# Tuning a helical minibinder against a RimI-like acetylase

The target is a ribosomal protein S18 acetylase RimI-like enzyme from Paenibacillus: MEIVPYERRYLADVAELVADLGYPIGAEETASRIAALETEDTVQTYVAVRGESGLAVGLICLRLLRALEYANPIAQVSLLVVKEEEQGVGIGQALMAFADQWAIRAGAESVVLTSGIKPERERAHAFYKRQGYAVTGYRFGKSLT

The starting design is a 67-residue minibinder: SIDFEKVGATEDEKEKFLELFKQFKEDAEKTGNKRKAFREFRVKLQKKLPEEKAVDLIVEVMNQYMN

In silico complex, binder last:
């Protein structure tokens, strides 16, 4: 298994992963959104690929954030998903370790993410805590429509 | 139906696709696992056709036969 930048040859796999996360937007929309995000050099999409089959079985989206109060960037894991039948064998851990190294190379001093407070997210929350994440605050949202 | 002209597939490429697509449908029925059969189809097609044509055809199948 290796972690590589997203390429079009992984599109069907990535569209399935995005749908499994709860966003069944289809292949063309998935490709369009990745392309739009990656016009920014601070946003990158990576996949975990099985060497024998060439299938992408995991997806991670990473971005750099800057804020007035911090001298260095903050890395964000904006999306992480592993194919259900591939969970529990360390793919998620490998993607998160990759994110740490990506963030260090980019000069970031920390890595952040947000996860919903719903009960079905408890396994994900436990996973993040095992990766060294701590709850450091609340996210407040407001609809503008 | 698959639009082979839109993809620019040759007659040989169309024949390779149709053989693999038939196998996909048979495997999906036999096992009851359509997503697994589709993944195996994708792996095989990407080995037999130029990458861009294979990806285009895979997207067509996904749009018409998978959700």

The site centers on a helical stretch of the target that runs from basic R8 and R9, through nonpolar L11, A12 and A15, to acidic D13, E16 and D20. Around it lie target A27, E28, K83 and E85, and a loop bearing S53 and L55.

The binder meets this surface with its second and third helices. On helix 2, R35, R39 and R42 form salt bridges with the target's acids, while V43 rests against the loop. On helix 3, E51 and D56 pair with the target's arginines, V55, V59 and M62 make nonpolar contacts, and N63 hydrogen-bonds to target E28.

Every structure and every statement about binding here comes from computation, with no experimental measurement behind it. Each trial makes one change to the parent, the best design so far, and is compared with it.

Trial 1. D56E leaves predicted affinity about where it was. This helix 3 aspartate forms a salt bridge with target R8, and the longer glutamate does the same. Binder N63 loses its hydrogen bond to target E28, at no evident cost. The starting design remains the parent.

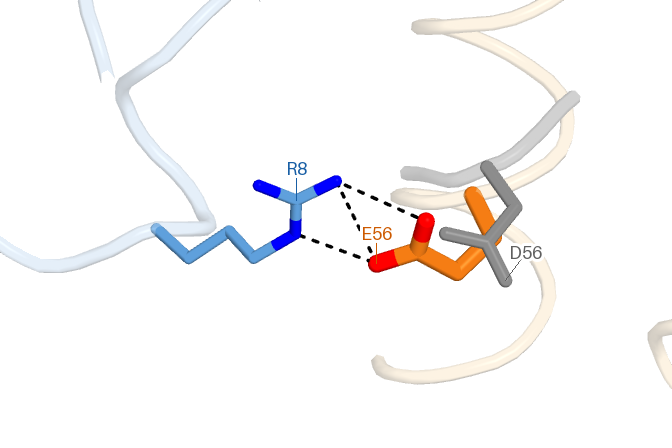
D56E near target R8, with the old side chain in gray, the new one in orange and target residues in blue. In every panel, a dashed line is a polar contact in that particular model; the text counts only contacts that most of the models share.

Trial 2. With M62L, predicted affinity falls sharply. The methionine on helix 3 lies against target A12 and A15, whereas leucine reaches only A12. A flexible, unbranched chain may fit over these small alanines better than a shorter, branched one, though the lost contact alone hardly explains so large a drop. M62 stays.

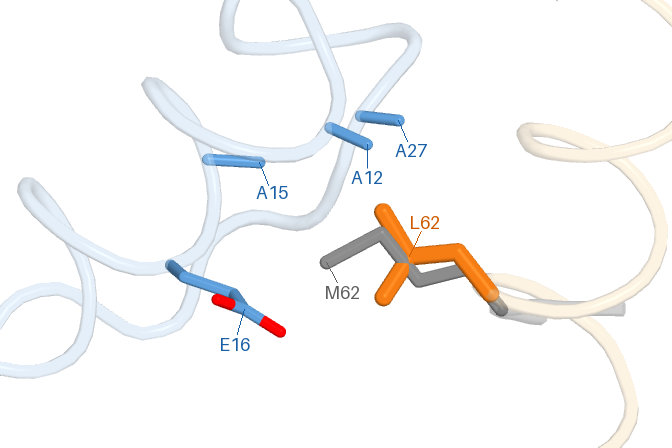
M62L beside target A12, A15, E16 and A27.

Trial 3. R42S makes predicted affinity fall. From helix 2, the arginine touches target A12 and forms salt bridges with target D13 and E16. Serine makes no lasting contact, and binder R39 also slips off target L55. The likely cause is that a short, neutral side chain can neither reach the acids nor offset their charge, and the change is dropped.

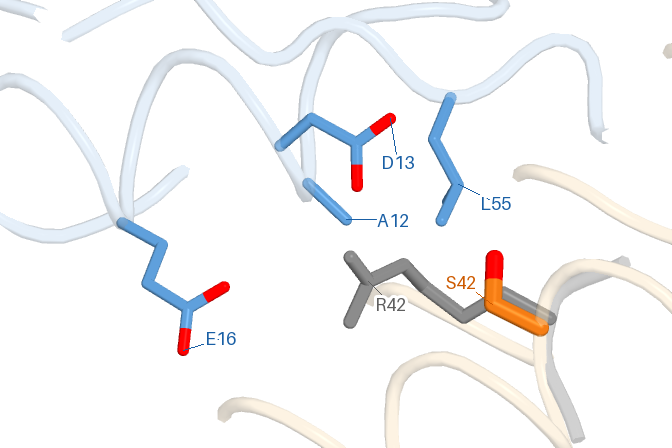
R42S with target A12, D13, E16 and L55.

Trial 4. I58K has little effect on predicted affinity. This helix 3 isoleucine only grazes target A12, and lysine likewise just brushes target R9 and A12. Nearby, binder V59 gains contact with target L11 while binder R42 loses contact with target A12. Position 58 seems peripheral enough to tolerate a charge, and the parent is unchanged.

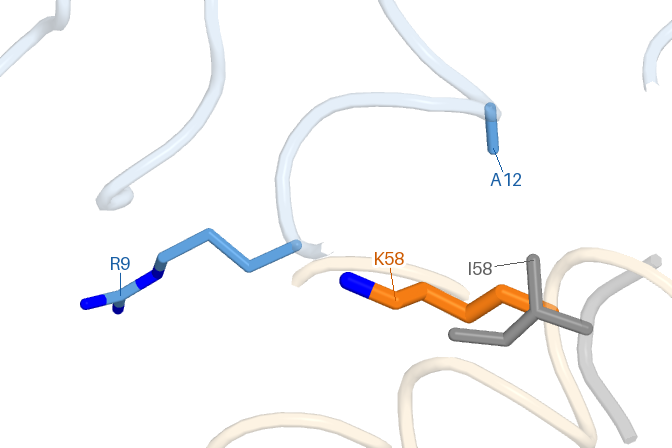
I58K near target R9 and A12.

Trial 5. R42Y brings a steep fall in predicted affinity. The model cannot place the binder with confidence, so there are no new contacts to read. Tyrosine lacks the positive charge that paired with target D13 and E16, and its rigid ring may also be hard to accommodate there. R42 is retained.

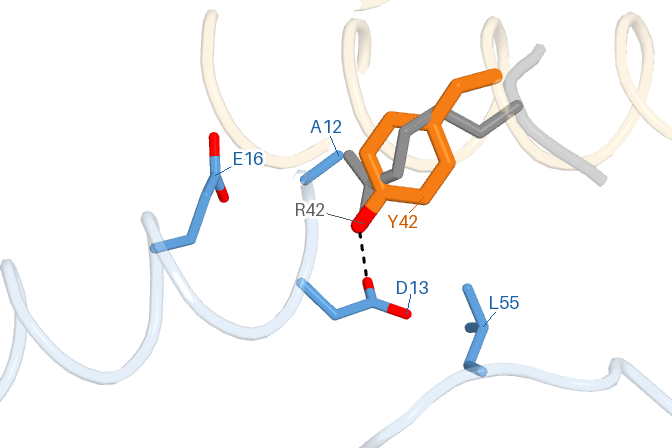
R42Y alongside target A12, D13, E16 and L55.

Trial 6. After R35I, predicted affinity falls a long way. In the parent, this helix 2 arginine forms salt bridges with target E16 and D20; with isoleucine, no reliable binding arrangement emerges. A short hydrocarbon offers carboxylates neither charge nor hydrogen bonds, which suggests that the arginine helps anchor this end of the helix. It stays in place.

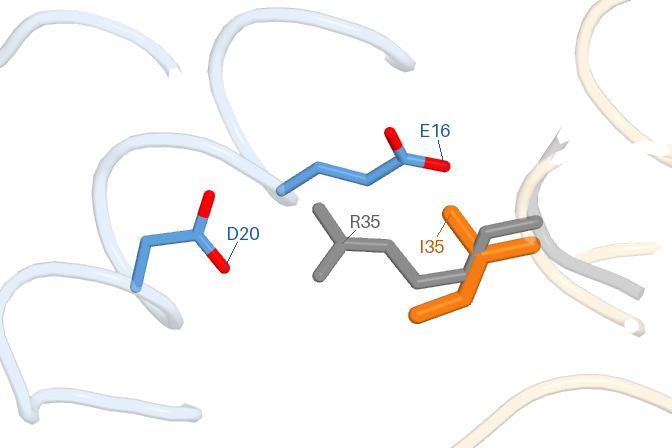
R35I with target E16 and D20.

Trial 7. V55T makes predicted affinity rise. The valine on helix 3 sits against target R8 and R9, while threonine holds steady contact only with R8. Binder E51 also comes close to the like-charged target E7. Neither shift explains the gain, although threonine keeps valine's shape and adds a hydroxyl, which may suit such polar surroundings. The V55T design becomes the parent.

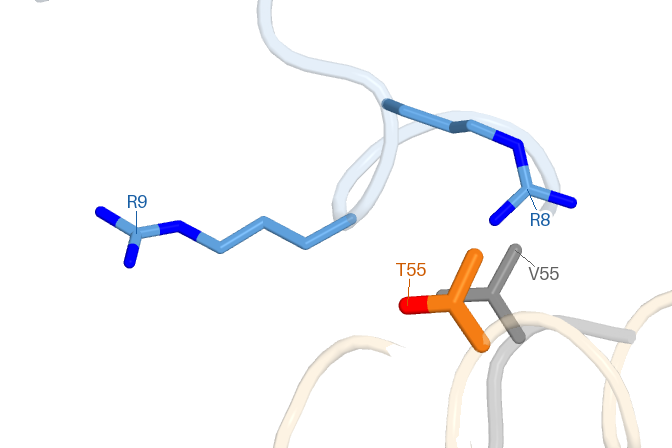
V55T beside target R8 and R9.

Trial 8. With V59F, predicted affinity falls heavily. In this parent, the helix 3 valine makes only glancing contact with target L11 and A27. Phenylalanine leaves the binder's position uncertain, plausibly because its ring is too large for the space between the two proteins. The change is discarded.

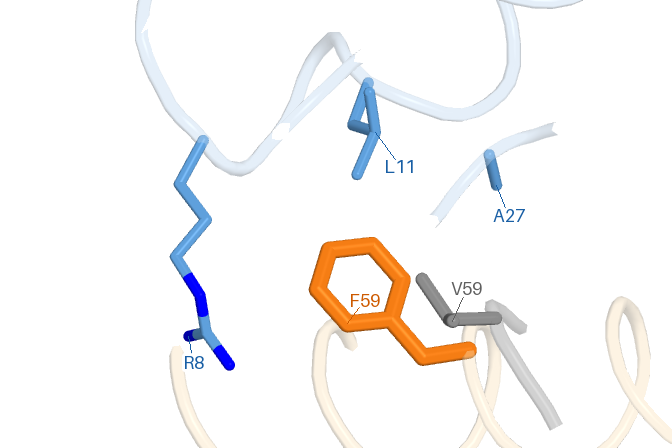
V59F near target R8, L11 and A27.

Trial 9. E51Y causes a large fall in predicted affinity. The glutamate on helix 3 lies along target R9 and forms a salt bridge with it, despite the nearby negative charge of target E7. The tyrosine variant yields no dependable model of the complex. It both removes a charge and adds bulk, and this trial cannot separate the effects. The parent keeps E51.

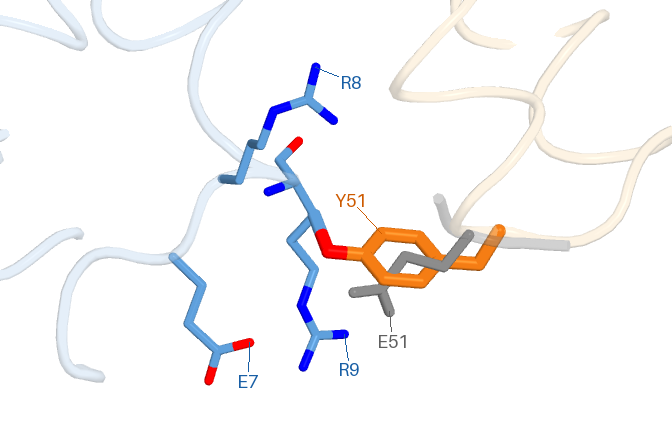
E51Y with target E7, R8 and R9.

Trial 10. With V59L, predicted affinity rises. Where valine only skimmed target L11 and A27, leucine settles against target L11 and A12. Its extra carbon probably provides the reach to cover this nonpolar patch without the bulk of phenylalanine. Binder M62 loses contact with target A15, so that contact alone is unlikely to explain trial 2. The parent is now V55T/V59L.

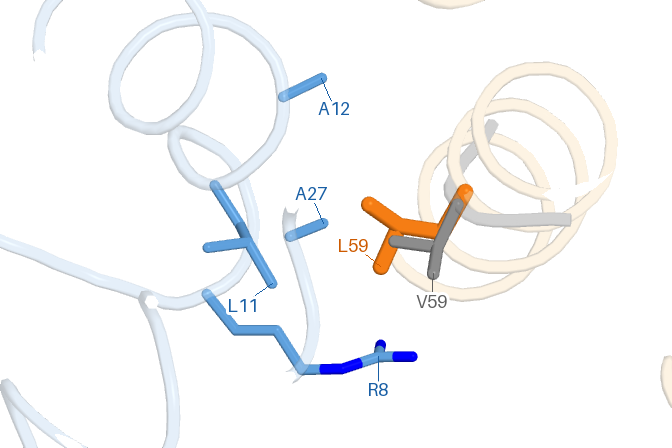
V59L among target R8, L11, A12 and A27.

Trial 11. E51T leaves predicted affinity essentially level. Threonine still touches target R9, but gives up both the salt bridge with it and the unfavorable approach to target E7. The loss and the relief may roughly cancel. Since a neutral residue is tolerated here, tyrosine's size looks the likelier problem in trial 9. E51 remains in the parent.

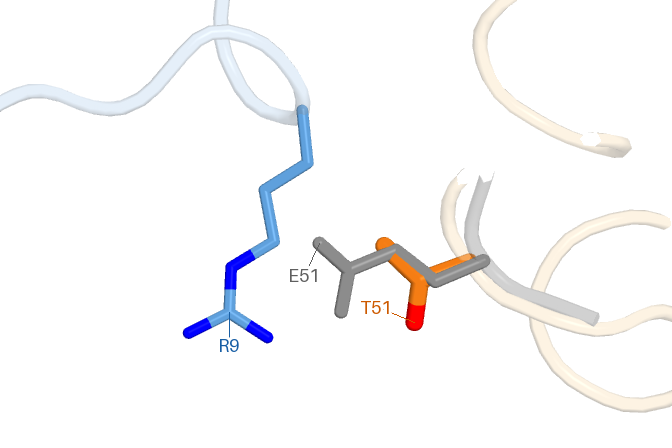
E51T beside target R9.

Trial 12. Predicted affinity falls with V43T. This helix 2 valine nestles against target S53 and L55, and threonine keeps only the contact with S53. This is the same substitution as in trial 7, but here the hydroxyl faces a leucine, which probably makes a better partner for valine's methyl group. V43 is kept.

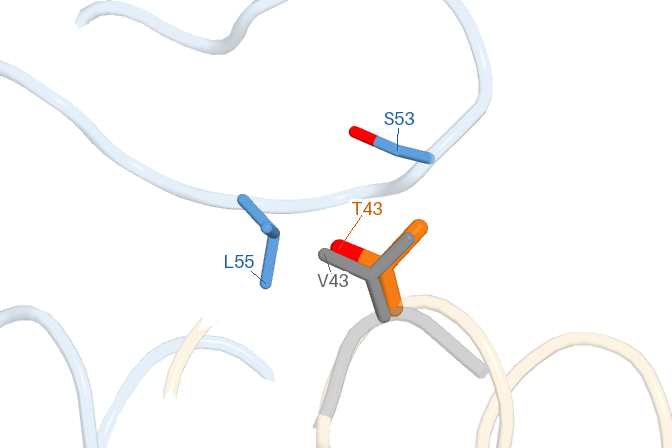
V43T against target S53 and L55.

Trial 13. Q46R makes predicted affinity rise. The glutamine on helix 2 scarcely reaches target R9 and S53. Arginine donates a hydrogen bond to the backbone of target R9 and forms a salt bridge with target D13. Its length and charge appear to turn a marginal position into a working part of the interface. V55T/V59L/Q46R becomes the parent.

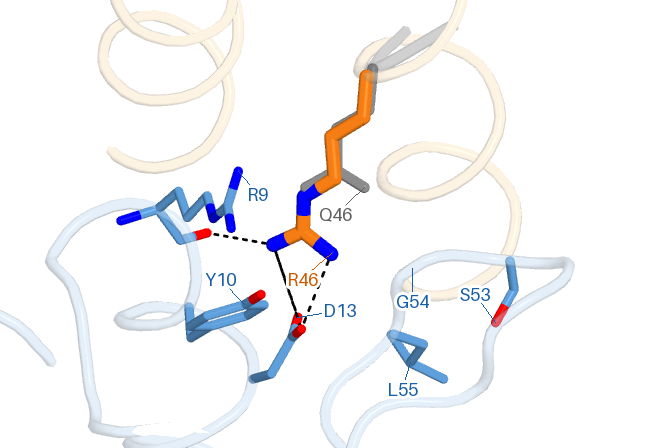
Q46R with target R9, Y10, D13, S53, G54 and L55.

Trial 14. N63Y barely moves predicted affinity. In this parent, the helix 3 asparagine has no persistent partner, whereas tyrosine lies against target A27, E28 and A31. Binder F38 and R42 also gain contact with target A12, but binder L59 loses it, and binder R35 no longer packs against target E16. The ring seems to redistribute contacts without a net benefit, and it is not carried forward.

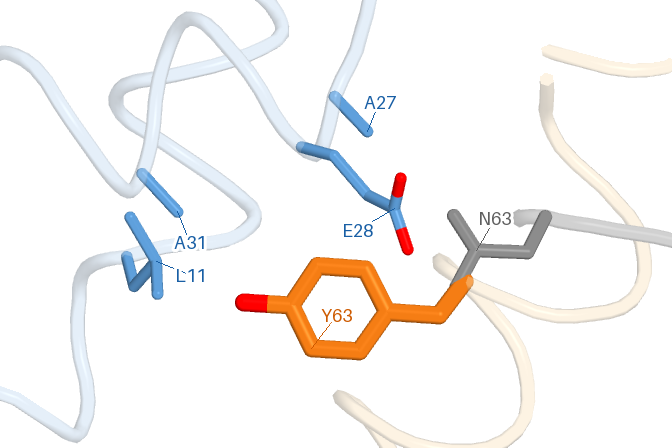
N63Y near target L11, A27, E28 and A31.

Trial 15. With L59I, predicted affinity falls. Leucine covers target L11 and A12, while isoleucine shifts to target R8 and L11. Binder R35 gains a hydrogen bond to the backbone of target E16 and binder M62 regains target A15, but these do not compensate. The isomers are the same size, so shape probably matters: isoleucine, like valine, branches next to the backbone and misses target A12. L59 stays.

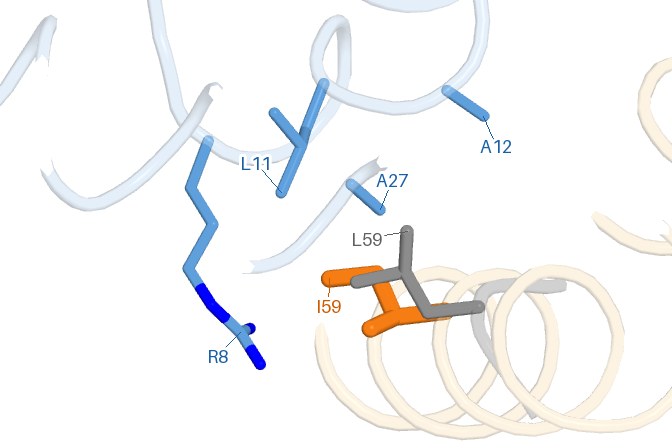
L59I among target R8, L11, A12 and A27.

Trial 16. R42K holds predicted affinity about steady. Lysine preserves the salt bridges with target D13 and E16. Around it, binder F38 picks up target E16 and M62 picks up target A15, while binder R39 loses its salt bridge to target E16 and moves away from the like-charged target K83. A long, positive side chain of either kind seems to serve here. The parent keeps its arginine.

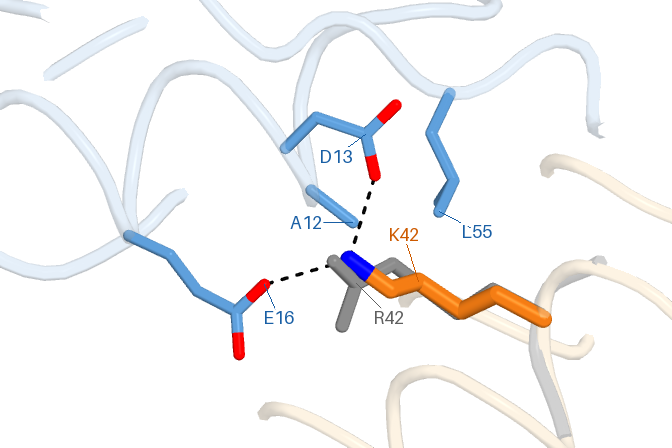
R42K with target A12, D13, E16 and L55.

Trial 17. E51Y, now made in the V55T/V59L/Q46R parent, makes predicted affinity fall. This time the complex can be modelled, with tyrosine resting on target R9 but forming no salt bridge. Threonine lost the same bridge without penalty, so the ring is again the likelier cause. The fall is milder than in trial 9, perhaps because the intervening changes help hold the binder in place. The change is not kept.

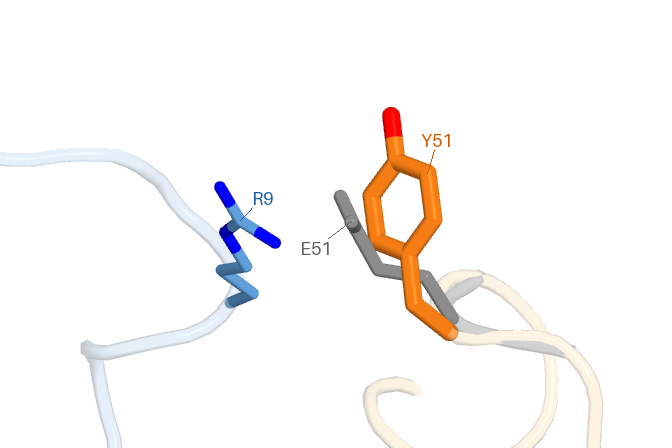
E51Y beside target R9.

Trial 18. D56F leaves predicted affinity much the same. The salt bridge with target R8 disappears, and phenylalanine finds no stable contact of its own. Together with trial 1, this suggests that the pairing contributes little, as is common for salt bridges exposed to water. The parent retains D56.

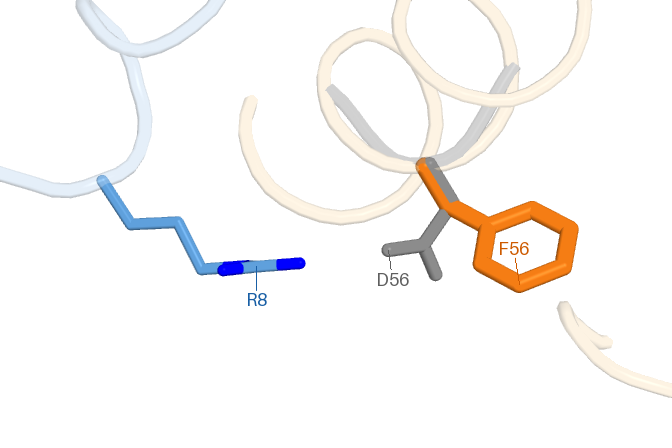
D56F near target R8.

Trial 19. R42I brings a fall in predicted affinity. Isoleucine touches target L55 but gives up the salt bridges with target D13 and E16. Binder M62 gains contact with target A15 and E16, while binder R35 stops packing against target E16. Serine, tyrosine and isoleucine all do worse here and lysine does not, which points to positive charge as the requirement. R42 stays.

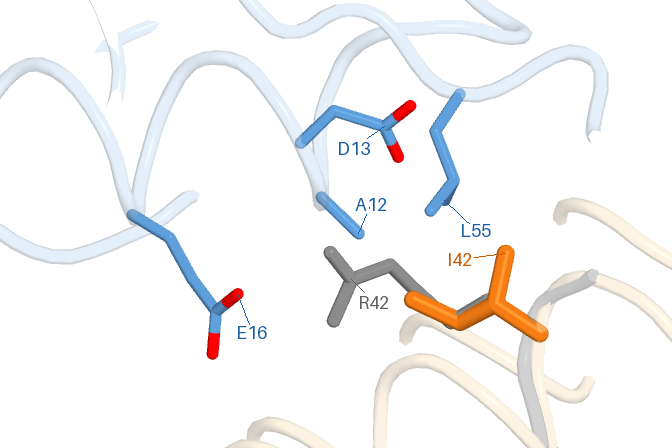
R42I alongside target A12, D13, E16 and L55.

The best design overall is V55T/V59L/Q46R, with a confidently modelled interface and a predicted affinity far above that of the starting design: SIDFEKVGATEDEKEKFLELFKQFKEDAEKTGNKRKAFREFRVKLRKKLPEEKATDLILEVMNQYMN

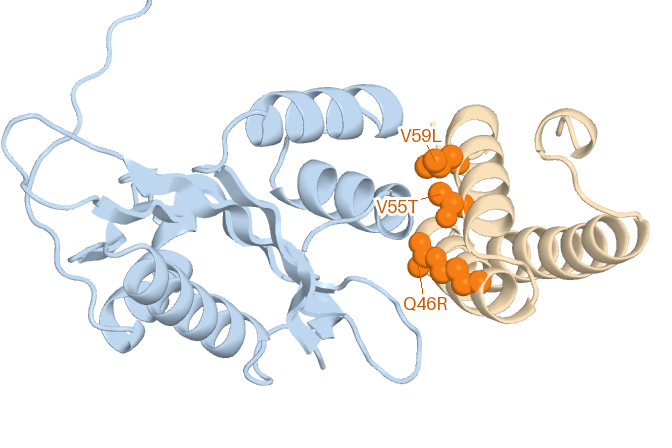
The final complex, with the target in pale blue, the binder in pale orange and the side chains that differ from the start as orange spheres.

What this target wants, according to the predictions, is first a row of long, positive side chains facing its acidic residues. They favor arginine at binder position 35 for target E16 and D20, arginine or lysine at 42 for target D13 and E16, and arginine at 46 for target D13 and the R9 backbone. Binder R39 also pairs with target E16 and E85, though no trial tests it.

Beside that row, the predictions favor closely fitted nonpolar side chains: leucine at binder position 59 over target L11 and A12, methionine at 62 over target A12, and valine at 43 against the loop at target S53 and L55. Near the target's arginines, they prefer threonine to valine at binder position 55 and accept glutamate or threonine at 51. Binder positions 56, 58 and 63 tolerate the changes tried, without gaining from them.

The predictions argue against removing the positive charge at binder positions 35 or 42, placing aromatic rings at 42, 51 or 59, and putting a hydroxyl at 43. Even similar hydrophobic residues are not interchangeable here, since predicted affinity falls when isoleucine replaces leucine at 59 or leucine replaces methionine at 62.